# Mutating a minibinder against ribosomal protein uL11m

The starting design is a helical minibinder of 71 residues. Its target is the large ribosomal subunit protein uL11m from green plants.

Target sequence: MSGRTILATIRVVIPAGAAKPAPPVGPALGQHGLNIMSFCKEFNAKTAGFLPEVPVPVMITAFKDKSFEWKMRTPPTSYFVKKAAGVSSGGGRPGHGMTAAISLKHVYHIAKLKQQDEGSHHIPLISMCKSVIGAAKSMGIEVIR

Starting binder: SEEEELDDLLLTLLIDGEEAALAALARRGPDGATTRDELKAAARRRVRRIFEFFEKDDPATSAVIGSFIRQ

Predicted starting complex, target first:
């Protein structure tokens, strides 16, 4: 496996179990001559245990010999923040009375899960929590006790 | 309660930053701290205590995992 020449690195987000040879997967892999159907079958098999429509970040490494390897990460922080806000009493803006919110416990547990992703093990948990809060703020979701 | 005060400190640290948290800690009568380094050490001890409380909540961990893994 090691020693093959890397042609490209492709980063895409794909719904679990729903990879197909359509945009964005088809053109991204086809541009490098990769077997699109082979990837879709492999991805759909590996994500069969996930809930449907869960967004899965994927990194595909294409090699000059037209082979590829790929890795997936846990769903984006925004996915978890939205889900956590859905269980909190909800925001809406009819007269500016309420906003969507998540608790510090949700922030902690999302951060702890995301810390387990490849390349994130060394990041302090406090820093991961700040990232989760930043994601929540960008989505208009308040962080409360 | 002590938990509410610790949660407020953590929230201040995460949203308003280290300087705001250290100022809040200094105002409360620090945990024996008189220098900036001592205030930072006190803040880290309190954050660790909060995280220890959160770790005891196994259902919250299961809820995060359950949001993307089939049951």
């Amino acid at each position: 496996m090691s020693g093959r020449t890397i042609l490209a690195t492709i980063r895409v987000v794909i719904p679990a179990g729903a990879a197909k040879p359509a945009p964005p997967v088809g053109p991204a892999l086809g541009q490098h001559g990769l077997n699109i159907m082979s990837f879709c079958k492999e991805f759909n098999a590996k994500t069969a245990g996930f809930l449907p429509e869960v967004p899965v970040p994927v990194m595909i490494t294409a090699f000059k010999d037209k082979s590829f390897e790929w890795k997936m990460r846990t769903p984006p922080t925004s996915y978890f923040v939205k889900k956590a806000a859905g269980v909190s009493s909800g925001g809406g803006r009819p007269g500016h009375g309420m906003t969507a919110a998540i608790s510090l416990k949700h922030v902690y547990h999302i951060a702890k899960l995301k810390q387990q992703d490849e390349g994130s093990h060394h990041i302090p948990l406090i820093s991961m929590c700040k990232s989760v809060i930043g994601a929540a703020k960008s989505m208009g979701i308040e962080v409360i006790r | 309660s002590e938990e509410e005060e610790l949660d407020d400190l953590l929230l201040t640290l995460l949203i308003d930053g280290e300087e705001a948290a250290l100022a809040a800690l200094a105002r409360r009568g620090p945990d024996g701290a008189t220098t900036r380094d001592e205030l930072k050490a006190a803040a880290r001890r309190r954050v660790r205590r909060i995280f220890e409380f959160f770790e005891k909540d196994d259902p919250a961990t299961s809820a995060v995992i359950g949001s993307f893994i089939r049951q």

Binder helix 1 lays Leu10, Leu11, Leu14 and Ile15 across a patch that includes target Leu104, Ile126 and Ile133. Helix 3 sets binder Phe51, Phe54 and Glu55 against target Tyr108. In helix 4, binder Phe68 meets target Pro75 and Phe80, and the tail beyond it follows the target loop around Gly49.

All structures and effects on binding here are a prediction model's estimates, presumably reasonable but not measured. Each design is made from the best one so far, the incumbent, and compared with it.

1. Does the binder attach better after F54Y? Yes, it is predicted to attach far better, and this becomes the incumbent. Like the phenylalanine, binder Tyr54 rests on target Leu104, Lys105 and Tyr108, with a backbone hydrogen bond to target His109. Elsewhere, binder Glu3 gains a salt bridge to target Lys105 and binder Arg70 reaches target Pro52, while binder Phe51 leaves target Ile126. The hydroxyl may suit this partly polar site, but the ring's unchanged contacts don't explain so large a gain.

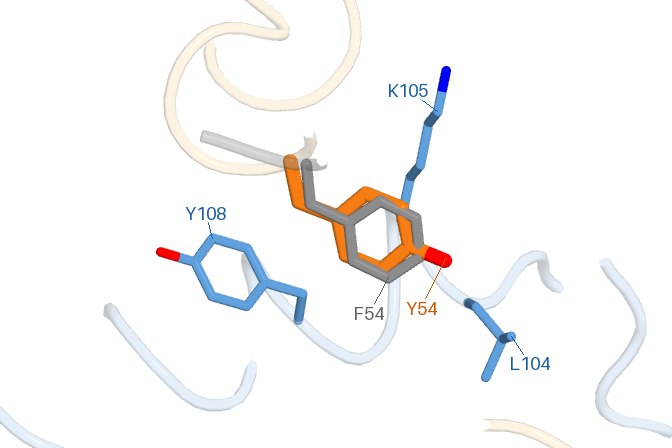
F54Y beside target Leu104, Lys105 and Tyr108, with the old side chain gray, the new one orange and target residues blue. In every panel, a dashed line is a polar contact in that particular model; a bond that most other predictions lack is treated as absent in the text.

2. Does L10F damage binding? It does: predicted binding suffers, so the incumbent stays. In helix 1, the ring keeps leucine's contact with target Leu104 and adds target Ile126, but binder Phe51 loses target Cys129. The extra bulk may disturb neighbouring packing.

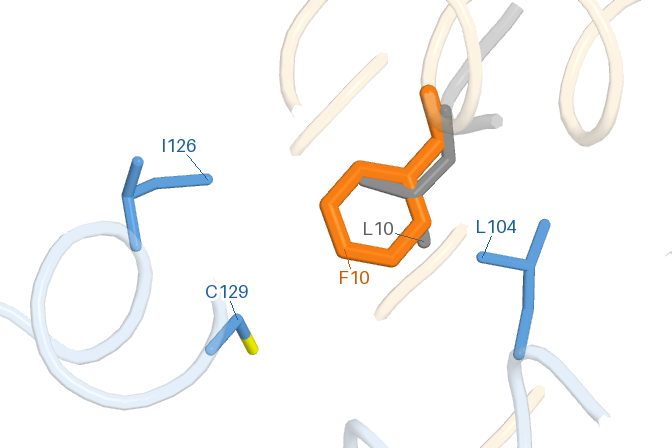
L10F with target Leu104, Ile126 and Cys129.

3. Is D8E+F51D+F68I a gain, a loss or a wash? It is a large predicted loss, and is dropped. The binder no longer has a reliable placement. Previously, its Asp8 paired with target Arg145, its Phe51 lay on target Tyr108, Leu125 and Cys129, and its Phe68 nestled among target Phe50, Pro75 and Phe80. Putting a charge into the greasy site at position 51 is a plausible cause, though no mutation is tested alone.

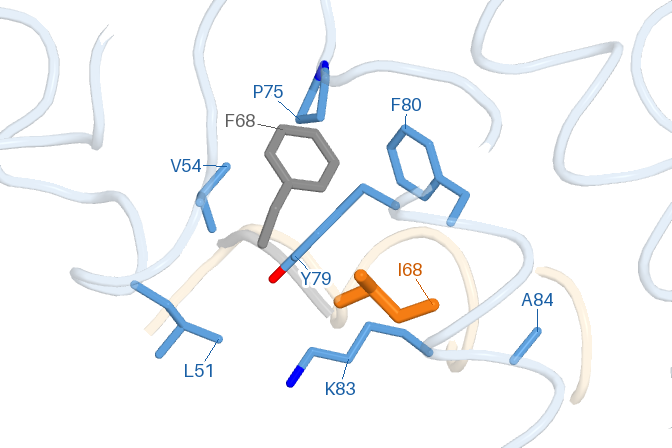
F68I among target Leu51, Val54, Pro75, Tyr79 and Phe80.

4. What does L11Y+I65Q+S67A do to binding? Modelled binding becomes stronger, and all three mutations carry forward. Binder Tyr11 keeps target Leu104 and trades target Val143 for Ile144 and Arg145. In helix 4, binder Gln65 gives up isoleucine's faint touch on target Leu113. Binder Ala67 retains the backbone hydrogen bond to target Tyr79 and the contact with target Lys83, and adds target Phe80. Tyrosine's reach or alanine's preference for helices could help, but the credit can't be divided.

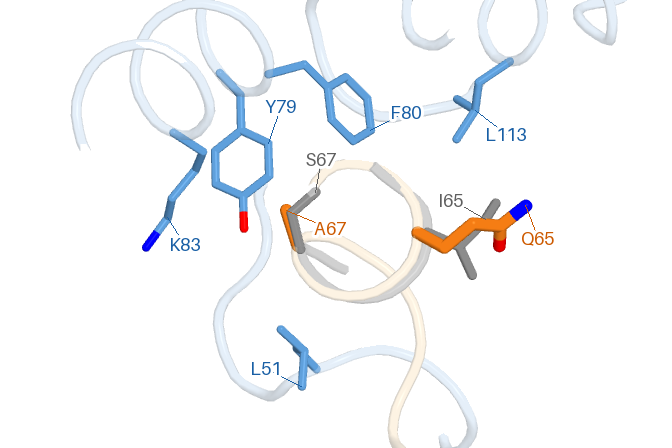
S67A and I65Q near target Tyr79, Phe80, Lys83 and Leu113.

5. Does R28S make the binder attach better? No, it is expected to attach about as before, and the incumbent stands. Position 28 lies in binder helix 2, where neither arginine nor serine makes lasting contact with the target.

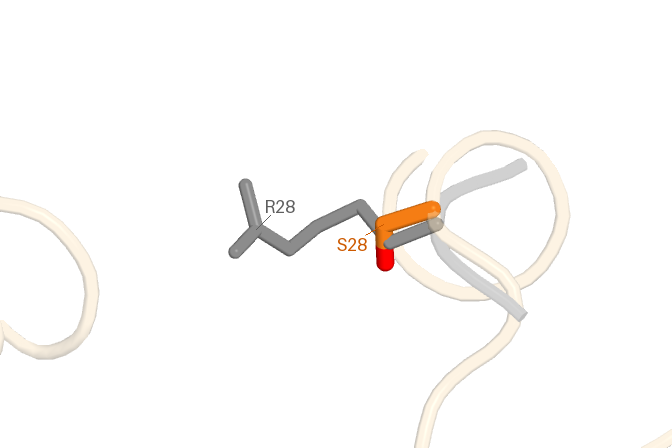
R28S, with no target residue near enough to draw.

6. Does T61L harm binding? It doesn't: predicted binding is stable, though the mutation isn't kept. Binder Thr61, in helix 4, hydrogen-bonds to target His109, whereas leucine leans against that residue. The new packing may roughly repay the lost bond.

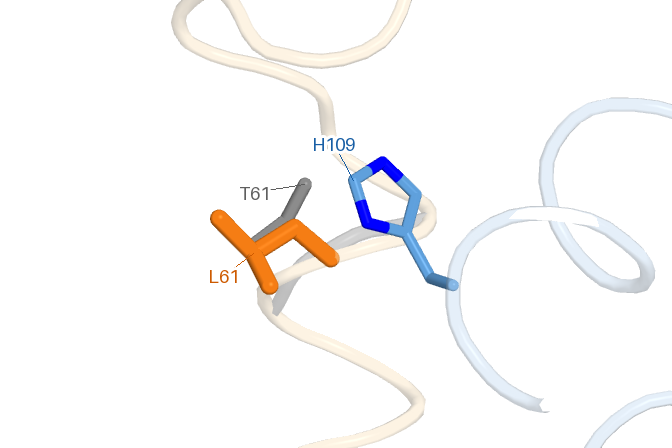
T61L next to target His109.

7. Gain, loss or wash for L14Q? A large computed loss, leaving the incumbent in place. Binder Leu14 sits among target Ile126, Cys129, Lys130 and Ile133, and with glutamine no convincing complex emerges. This mostly nonpolar hollow probably can't compensate an amide for the water it must shed.

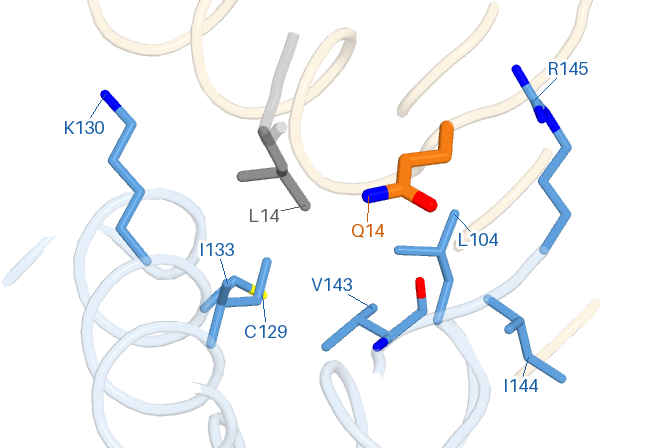
L14Q laid onto the earlier design's pose, near target Leu104, Cys129, Lys130 and Ile133.

8. What consequence does F68W have for binding? Essentially none is predicted, so binder Phe68 stays. Tryptophan keeps the contacts with target Phe50, Pro75 and Phe80 and the backbone hydrogen bond with target Leu51. It also reaches target Val54, Thr74 and Tyr79. The site seems to have room for a larger ring without rewarding it.

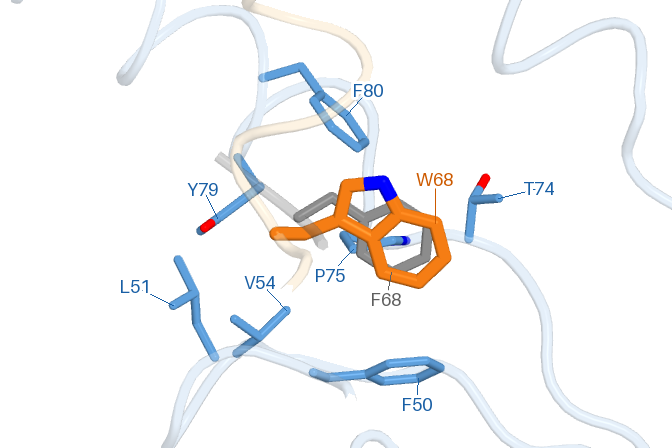
F68W among target Phe50, Val54, Thr74, Pro75, Tyr79 and Phe80.

9. Is attachment better after D58T? No, it is modelled as much the same, and the mutation is left behind. At this position early in binder helix 4, neither side chain engages the target steadily, which probably makes the charge dispensable.

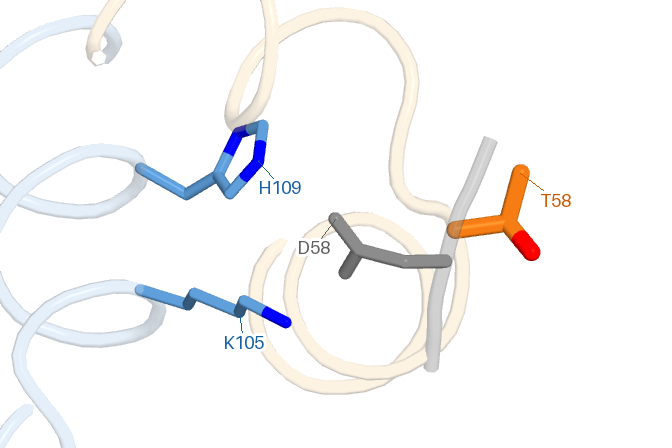
D58T with target Lys105 and His109.

10. Does L14K hurt binding? It does: predicted binding suffers badly, and the incumbent holds. Leucine's fit against target Ile126, Cys129, Lys130 and Ile133 gives way to a complex too uncertain to interpret. As with glutamine, the likely problem is a polar group in a hydrophobic site, this time carrying a full charge.

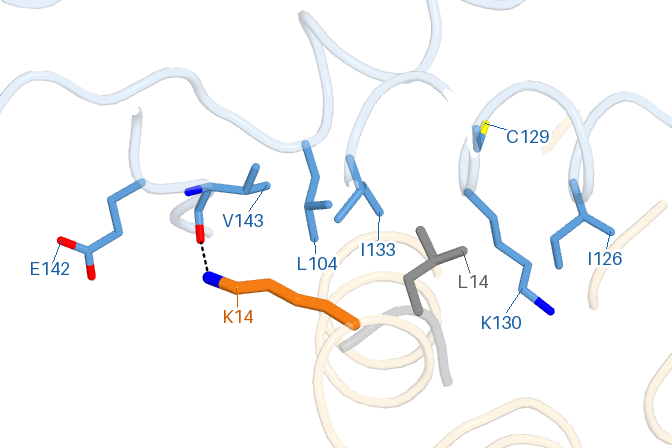
L14K amid target Ile126, Cys129, Lys130 and Ile133.

11. Is T61R a gain, a loss or a wash? A predicted gain, making this the new incumbent. Binder Arg61 replaces threonine's hydrogen bond to target His109 with packing, while binder Arg70 loses a contact with target Leu51. Leucine also lay against that histidine without benefit, so packing alone doesn't explain the result. Arginine's length or flat, charged tip may suit the site better.

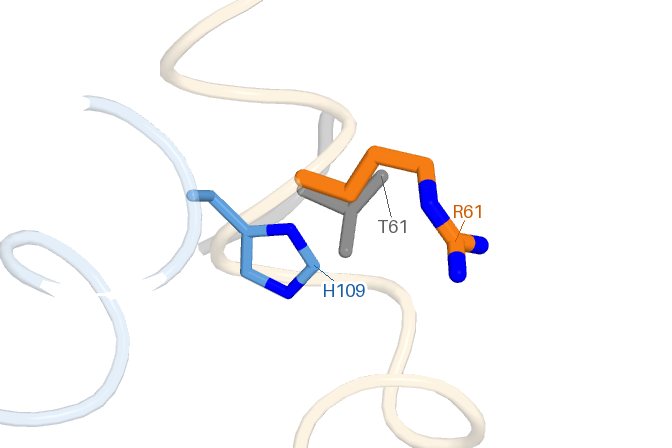
T61R beside target His109.

12. How does L10Y affect binding? Computed binding becomes much weaker, so binder Leu10 remains. Tyrosine extends beyond target Leu104 to Ile126 and Cys129, but neighbouring binder Tyr11 loses target Ile144. As with phenylalanine, a ring gains contacts while another residue loses one, suggesting crowding. Burying the hydroxyl may add to the cost.

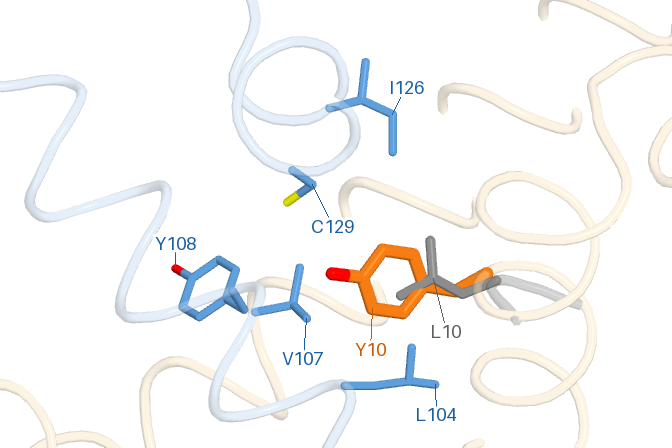
L10Y with target Leu104, Tyr108, Ile126 and Cys129.

13. Does the binder attach better with V64F+F68I+I69V? No, it is predicted to attach far less well, and the set is discarded. Each position keeps its partners: 64 on target Phe80, His109 and Ile110, 68 on target Phe50, Pro75 and Phe80, and 69 on target Phe50. Elsewhere, contacts form with target His109 and Tyr79, while binder Ile15, Phe51 and Ala60 lose target Val143, Ile126 and Lys105, respectively. Redistributing bulk may shift how the whole binder sits, but no single mutation can be blamed.

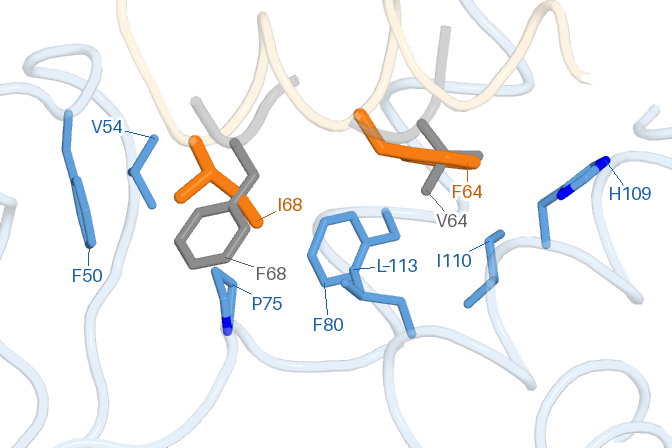
F68I and V64F against target Phe50, Pro75, Phe80, His109 and Ile110.

14. Does E3Q damage binding? It doesn't: modelled binding holds steady, and the incumbent is unchanged. In helix 1, binder Glu3 forms a salt bridge with target Lys105, which glutamine only grazes. Binder Asp57 loses its bridge to that lysine too. These charge pairs seem to contribute little, perhaps because water competes for them.

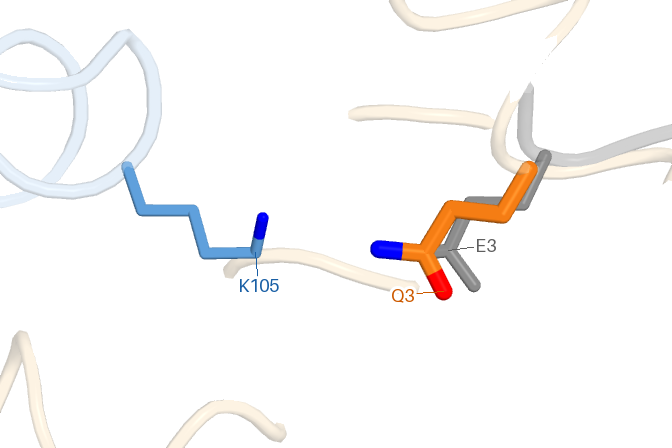
E3Q near target Lys105.

15. Gain, loss or wash for A60Y+G66I+R70N? A predicted loss, so none is kept. Binder Tyr60 adds target His106 to alanine's contact with target Lys105, and position 66 still only brushes target Leu51. In the tail, binder Asn70 keeps the backbone pairing with target Gly49 and meets target Leu51. However, it lacks arginine's hydrogen bonds to the backbone of target Ala48 and Phe50, and its packing on target Gly49, Phe50 and Pro52. That could explain the loss, though the other mutations may contribute.

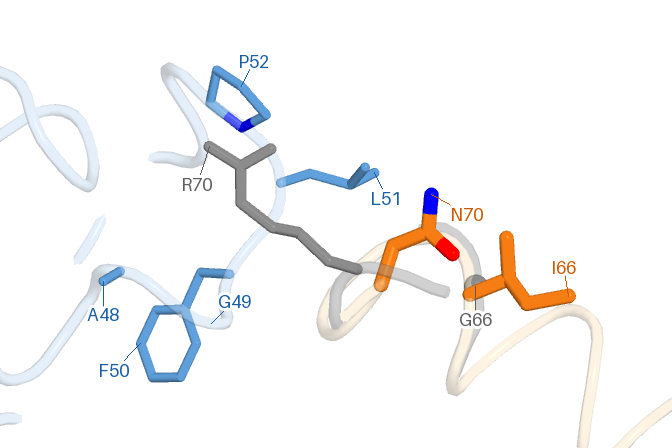
R70N and G66I along target Ala48, Gly49, Phe50, Leu51 and Pro52.

16. What does L10R mean for binding? Binding is expected to become much weaker, and the mutation is dropped. Arginine gives up leucine's hold on target Leu104 and finds no stable partner. Binder Leu14 trades target Ile126 for Leu104, binder Glu3 loses its salt bridge, and binder Asp8 stops packing against target Arg145. A long, charged side chain apparently fits this nonpolar spot poorly and unsettles helix 1.

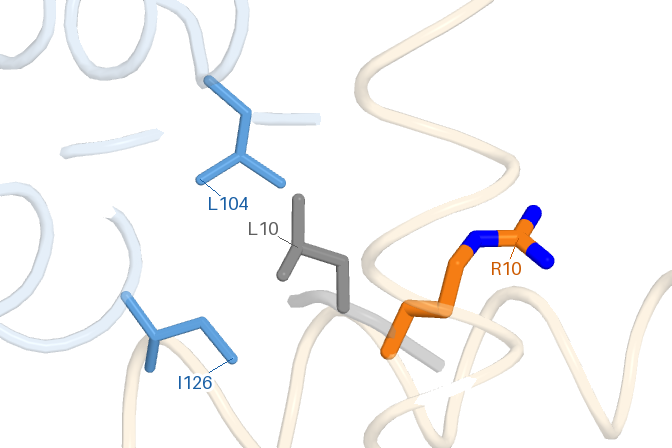
L10R beside target Leu104 and Ile126.

The best design overall is design 11, which carries L11Y+F54Y+T61R+I65Q+S67A. Its interface is modelled with confidence, and it is predicted to bind far better than the start.

Final binder: SEEEELDDLLYTLLIDGEEAALAALARRGPDGATTRDELKAAARRRVRRIFEFYEKDDPARSAVQGAFIRQ

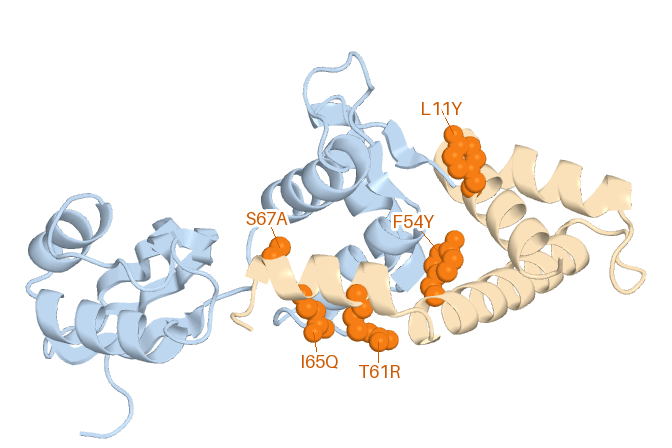
The whole final complex, with the target pale blue, the binder pale orange and side chains that differ from the start as orange spheres.

What does this target want from a binder? The predictions favor leucine at binder positions 10 and 14, facing target Leu104 and the helix running through target Ile126 and Ile133. In helix 3, they favor tyrosine at 54, with binder Phe51 retained beside it against target Tyr108. In helix 4, they favor arginine at 61 against target His109, and accept either phenylalanine or tryptophan at 68. Binder Tyr11, Gln65 and Ala67 are supported only as a group, and the case for keeping binder Phe51, Val64, Arg70 and a ring at 68 also rests on combined mutations.

The predictions argue against polar or charged side chains at binder position 14, and against aromatic rings or arginine at 10, while positions 3, 28 and 58 tolerate the changes tried. Overall, they favor hydrophobic side chains sized to their sites over ones that simply touch more of the target.